Side-chain choices for a nanobody against a tail terminator

The target is the tail terminator from Corynebacterium.

Target sequence: MVTALELVIEVLAEATGLPVSSKVQRGASGVFLRVEQAAPTAFSPSHDKTMIIVQVYGPHTQLEDILEIIGRCRDFLRFELAGQVPAIVGWDEVSGPVEFPDPDIQDTYARWQFVGYVFTTLA

Starting nanobody, numbered sequentially along the chain: QVQLQESGGGLVQPGGSLRLSCAASGFTLRKYNMSWVRQAPGEGREWVSSISSKIGYPWYADSVKGRFTIARDNVKNTLYLLMDSLKSDDTAVYYCAKMKNVQDIGSVSYWGQGTQVTVSS

Every structure and every effect on binding described here comes from computation, with nothing measured in an experiment.

Q: What does Y57V/N101R do to the starting nanobody?

A: Predicted binding is far weaker. In the starting design, the binder's Tyr57, in CDR2, hydrogen-bonds to the target's Asp65 and lies against its helical residues Asp65, Glu68, Ile69 and Arg72. The binder's Asn101, in CDR3, only grazes target Gly17 and Pro19. The variant cannot be placed reliably on the target. Valine lacks tyrosine's reach and hydroxyl, a plausible cause, though the arginine may contribute. The starting design remains the running best.

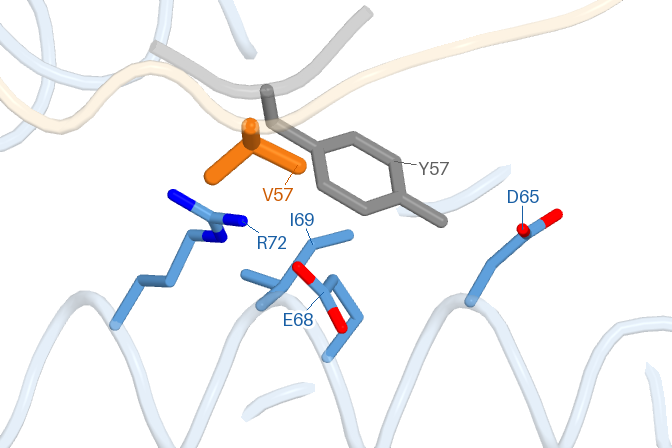
Y57V beside target Asp65, Glu68, Ile69 and Arg72, with the old side chain gray, the new one orange and target residues blue. Dashes in these pictures mark polar contacts in a single prediction; the text follows the consensus of the predictions, so the two can differ.

Q: How does R30Y/V102Q fare?

A: It comes out far behind in the prediction, with no dependable binding position. The binder's Arg30, in CDR1, forms a salt bridge with target Glu80, which uncharged tyrosine cannot reproduce. Its Val102, in CDR3, rests on Gly17 in a target loop, their backbones hydrogen-bonded. Glutamine could keep that bond in principle but may fit less well, so either substitution could be responsible.

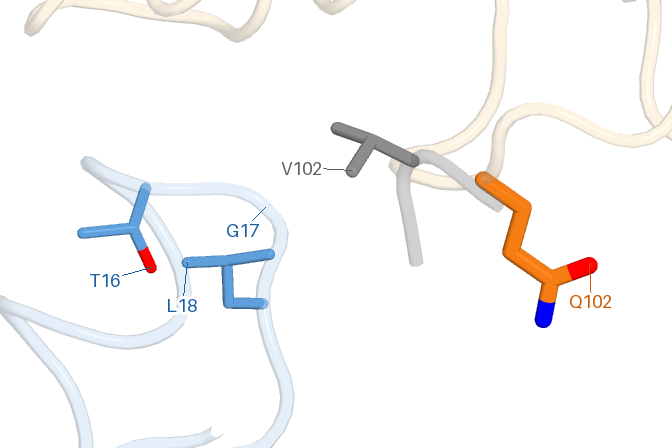
V102Q near target Thr16, Gly17 and Leu18.

Q: What happens with Y57K/P58Q?

A: This variant is a much poorer predicted binder, and its placement is uncertain. Lysine might seem suited to the target's acidic Asp65 and Glu68, but a flexible chain offers little of a ring's flat packing surface. The binder's Pro58 hardly meets target Arg72, although replacing it could loosen CDR2.

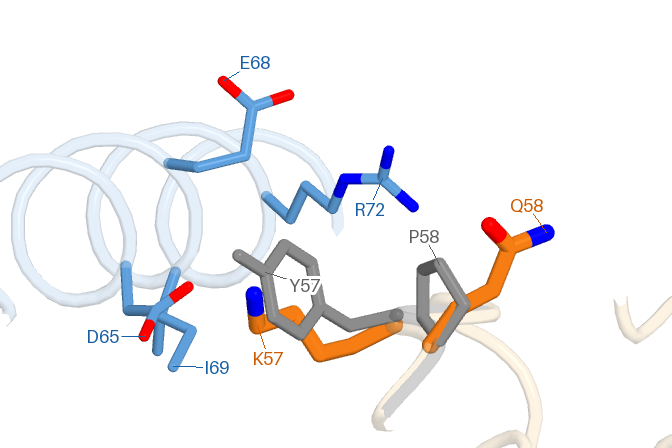
Y57K/P58Q laid onto the earlier design's pose, with target Asp65, Glu68, Ile69 and Arg72.

Q: Where does K54Y/Y57P land?

A: The pair is predicted to impair binding severely. The binder's Lys54, in CDR2, sits against target Ala15 and Phe76 and shares a backbone hydrogen bond with Ala15. No trustworthy complex emerges to show what tyrosine does there. Proline at binder position 57 removes both the aromatic ring and a backbone NH, and may distort the loop.

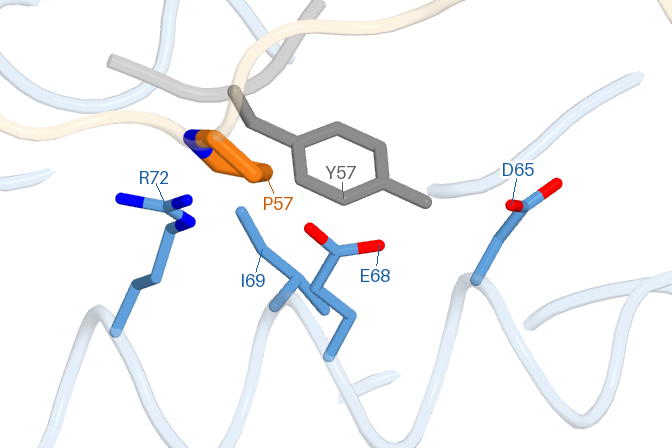
Y57P with target Asp65, Glu68, Ile69 and Arg72.

Q: And K54Y/Y57V?

A: Predicted binding is again much weaker, without a settled pose. Valine avoids proline's backbone restrictions but still cannot cover the target helix as tyrosine does. Loss of the binder's Tyr57 is the recurring suspect, though the effect of K54Y cannot be separated here.

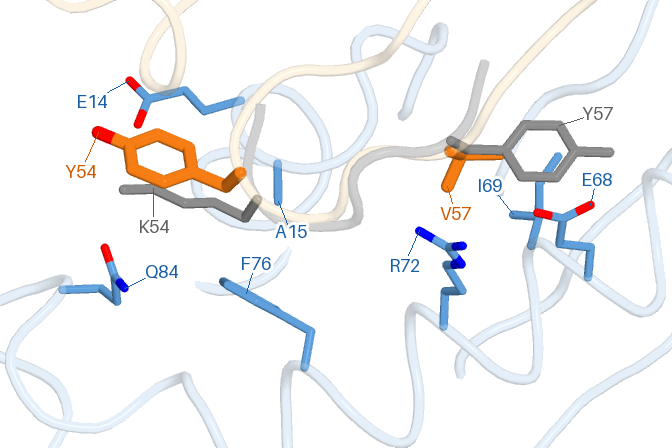
K54Y/Y57V among target residues including Ala15, Ile69, Arg72, Phe76 and Gln84.

Q: What does N101Q do alone?

A: It comes out ahead in the prediction and is carried forward in the new running best. Glutamine keeps the amide of the binder's Asn101 and extends it by one methylene. Both side chains only brush target Gly17 and Pro19, so the contacts do not explain the gain.

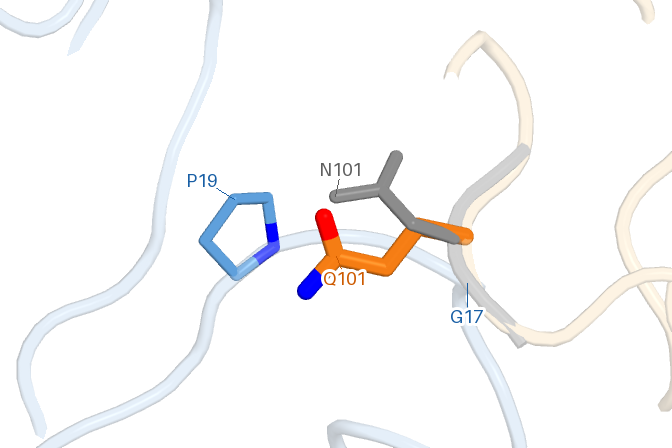
N101Q beside target Gly17 and Pro19.

Q: On that background, how does Y57V/S107T do?

A: It is predicted to be very damaging, and no reliable pose remains. The binder's Ser107, in CDR3, has no lasting contact with the target, whereas Tyr57 lies along the target helix. Suspicion therefore falls mainly on the valine, although threonine could affect the shape of CDR3.

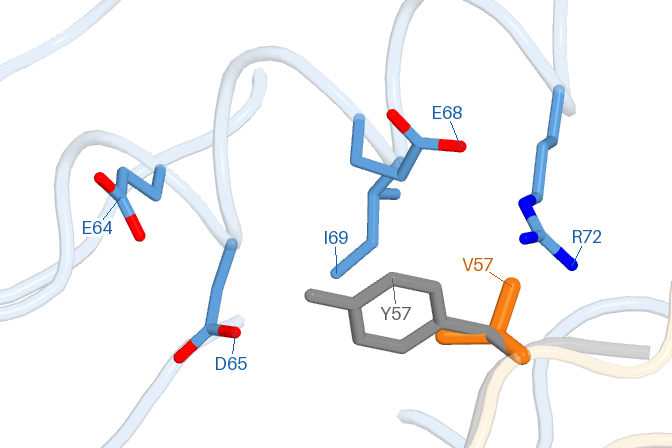
Y57V laid onto the earlier design's pose, near target Asp65, Glu68, Ile69 and Arg72.

Q: What about Y57I by itself?

A: Predicted binding is far weaker than for the running best, and this time binder position 57 is isolated. The nanobody loses its defined placement. Isoleucine is hydrophobic, but it branches near the backbone and its side chain cannot hydrogen-bond to target Asp65. Hydrophobicity alone appears insufficient for this largely charged patch.

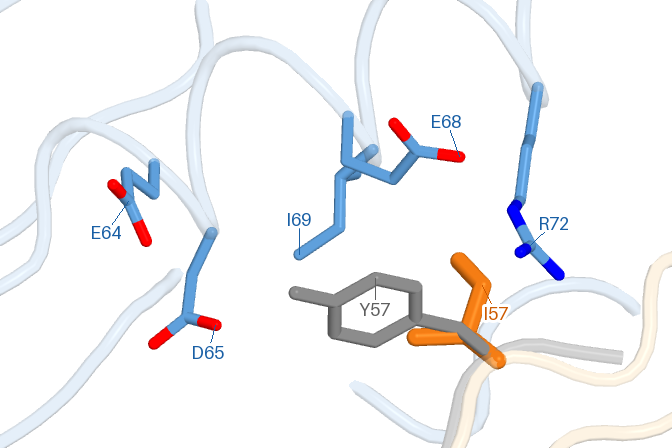
Y57I overlaid on the earlier design's pose, with target Asp65, Glu68, Ile69 and Arg72.

Q: How does the polar substitution Y57N compare?

A: It falls far behind the running best in the prediction, with no credible pose. Asparagine can donate a hydrogen bond, but is probably too short to reach target Asp65 while covering Ile69 and Arg72. Polarity alone seems insufficient too.

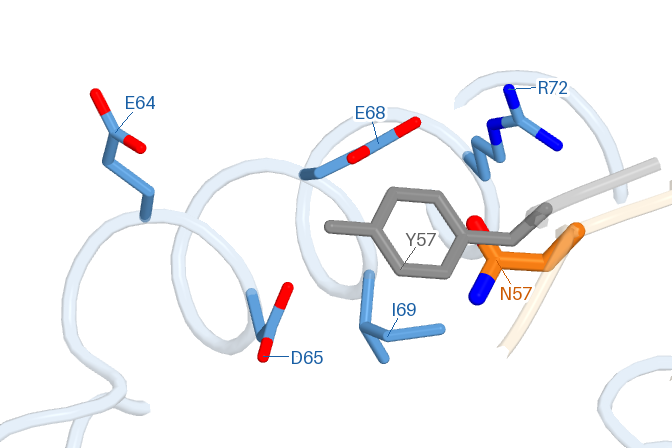
Y57N facing target Glu64, Asp65, Glu68, Ile69 and Arg72.

Q: What comes of S52T/Y57F?

A: The result is a much poorer predicted binder whose position is unresolved. Phenylalanine keeps the ring but drops the hydroxyl that can bond to target Asp65. Threonine adds a methyl where the binder's Ser52, in CDR2, already touches target Thr16. A lost hydrogen bond, crowding or both could explain this, so the hydroxyl's importance is suggested but unproven.

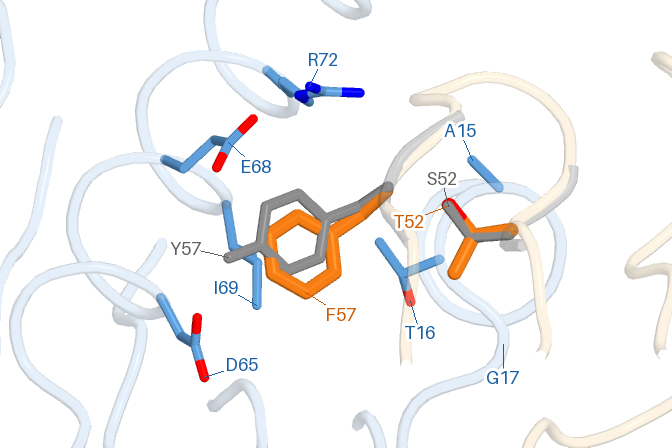
S52T/Y57F with target residues including Thr16, Asp65, Ile69 and Arg72.

Q: What is the effect of K54Y/M99I?

A: Predicted binding is stronger, and both substitutions join N101Q in the running best. The binder's new Tyr54 keeps the packing against target Ala15 and Phe76. It gives up the backbone hydrogen bond to Ala15, but reaches target Gln84, touching it and hydrogen-bonding to it. A ring with a polar tip seems suited to a nonpolar patch bordered by an amide.

Binder residue 99, in CDR3, makes no steady target contact before or after, though an indirect contribution is possible. The result also suggests that the earlier K54Y variants suffered from losing Tyr57.

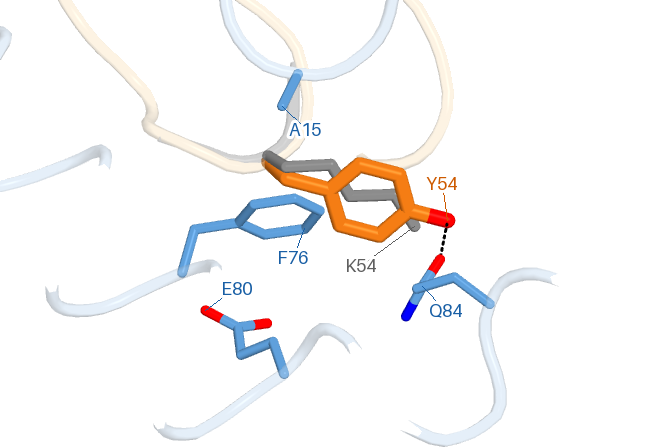
K54Y beside target Ala15, Phe76, Glu80 and Gln84.

Q: How does the design respond to N33I/I55M?

A: These substitutions are predicted to impair binding greatly, leaving no clear bound arrangement. The binder's Ile55, in CDR2, nestles against target Ala15, Thr16 and Arg72, while its backbone hydrogen-bonds to Ala15 and Arg72. Longer, unbranched methionine may upset that fit. The binder's Asn33, in CDR1, skims the target from Ala13 to Gly17, where isoleucine could crowd polar backbone groups. Neither effect is isolated.

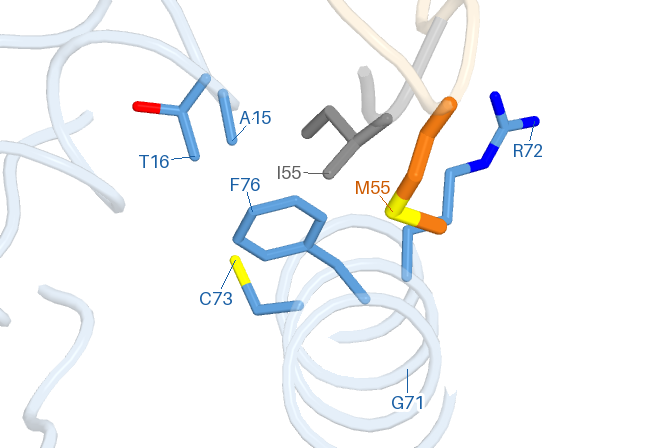
I55M laid onto the earlier design's pose, near target Ala15, Thr16, Arg72 and Phe76.

Q: What follows from Y32A/S53A?

A: The pair is predicted to be advantageous, and both alanines enter the running best. The binder's Ser53, in CDR2, hydrogen-bonds to the backbone of target Glu14. Ala53 instead packs against target Ala15, and the binder's Asn33 takes over the bond to Glu14. The interface thus seems to gain a small nonpolar contact while keeping the target backbone satisfied. Binder residue 32, in CDR1, has no persistent target contact in either form, but may share the credit.

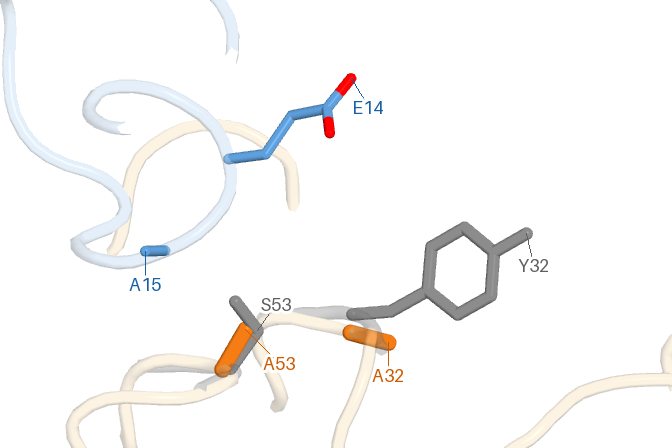
Y32A/S53A with target Glu14 and Ala15.

Q: How does R30S/Q101N perform?

A: Predicted binding is much weaker. The binder's Ser30 no longer holds on to the target, so the salt bridge to Glu80 disappears, and binder Ala53 also loses its packing on target Ala15. Returning binder position 101 to asparagine leaves its faint contacts unchanged but undoes an earlier gain. The missing charge pair is a likely cause, with the reversion possibly adding to it.

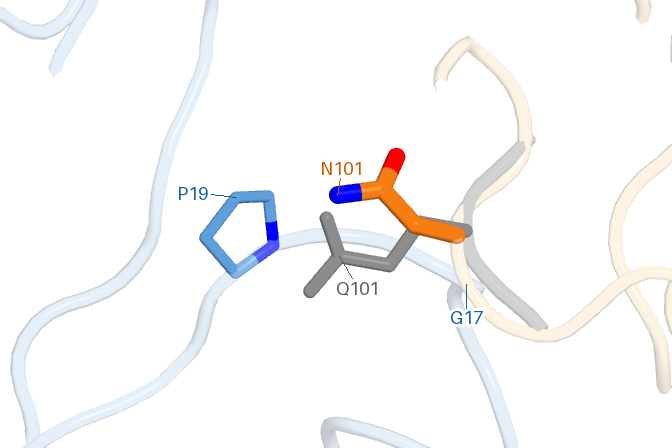
Q101N next to target Gly17 and Pro19.

Q: What does A53K/Q101Y bring?

A: It comes out far behind in the prediction. The binder's Lys53 touches target Glu14 as well as Ala15, but forms no salt bridge, and binder Asn33 loses its hydrogen bond to the Glu14 backbone. A long side chain may disrupt an arrangement that alanine leaves room for. The binder's Tyr101 grazes target Gly17 but no longer Pro19, and could also carry a cost.

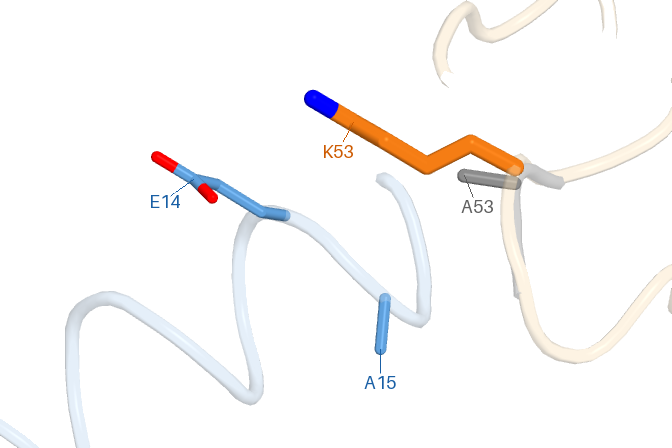
A53K beside target Glu14 and Ala15.

Q: What happens with I55W?

A: The substitution is predicted to be highly damaging and is not kept. The binder's Trp55 still packs against target Ala15, Thr16 and Arg72, and adds Phe76. However, its backbone hydrogen bonds to Ala15 and Arg72 vanish. Binder Gly56 also loses its backbone bond to target Arg72, and binder Tyr57 stops packing on target Asp65. The bulky indole apparently pushes CDR2 out of position, costing more than the extra contact returns.

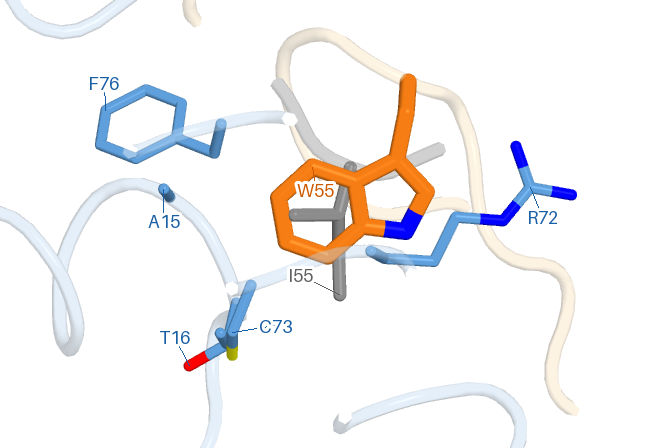
I55W among target Ala15, Thr16, Arg72, Cys73 and Phe76.

The best design overall carries Y32A/S53A/K54Y/M99I/N101Q. Its predicted binding is far stronger than that of the starting nanobody, and its interface is modelled with confidence.

Final sequence: QVQLQESGGGLVQPGGSLRLSCAASGFTLRKANMSWVRQAPGEGREWVSSISAYIGYPWYADSVKGRFTIARDNVKNTLYLLMDSLKSDDTAVYYCAKIKQVQDIGSVSYWGQGTQVTVSS

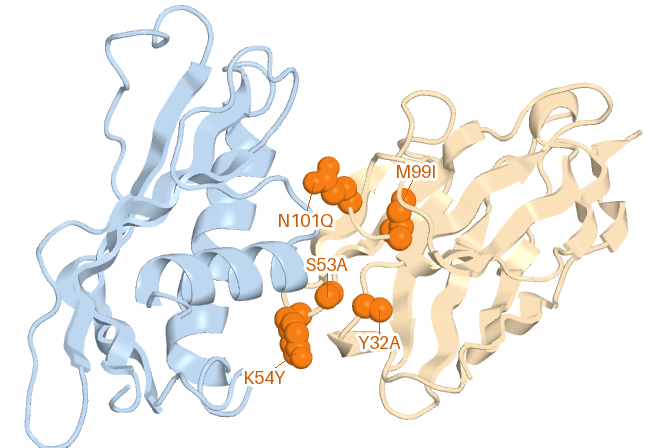
The whole final complex, with the target pale blue, the binder pale orange and side chains that differ from the start as orange spheres.

The predictions favor a binder whose CDR2 fits closely against the target's Ala15 and Thr16 and the helical surface from Asp65 to Phe76. They favor tyrosine at binder position 57, offering a ring for the helix and a hydroxyl for target Asp65. Nearby, the binder's Trp59, never varied, covers target Leu18, Val31, Asp65 and Ile69. At binder position 55, isoleucine packs while preserving the loop's backbone hydrogen bonds.

On evidence from paired substitutions, the predictions also favor small side chains at binder positions 52 and 53, tyrosine at 54 for target Phe76 and Gln84, asparagine at 33 for the target's Glu14 backbone, arginine at 30 for target Glu80, and valine at 102 against target Gly17. A single substitution supports glutamine over asparagine at binder position 101. The changes to avoid are replacing Tyr57, adding bulk at 53 or 55, and removing the positive charge at 30. Extra packing is not predicted to help when it disturbs the hydrogen bonds that hold CDR2 in place.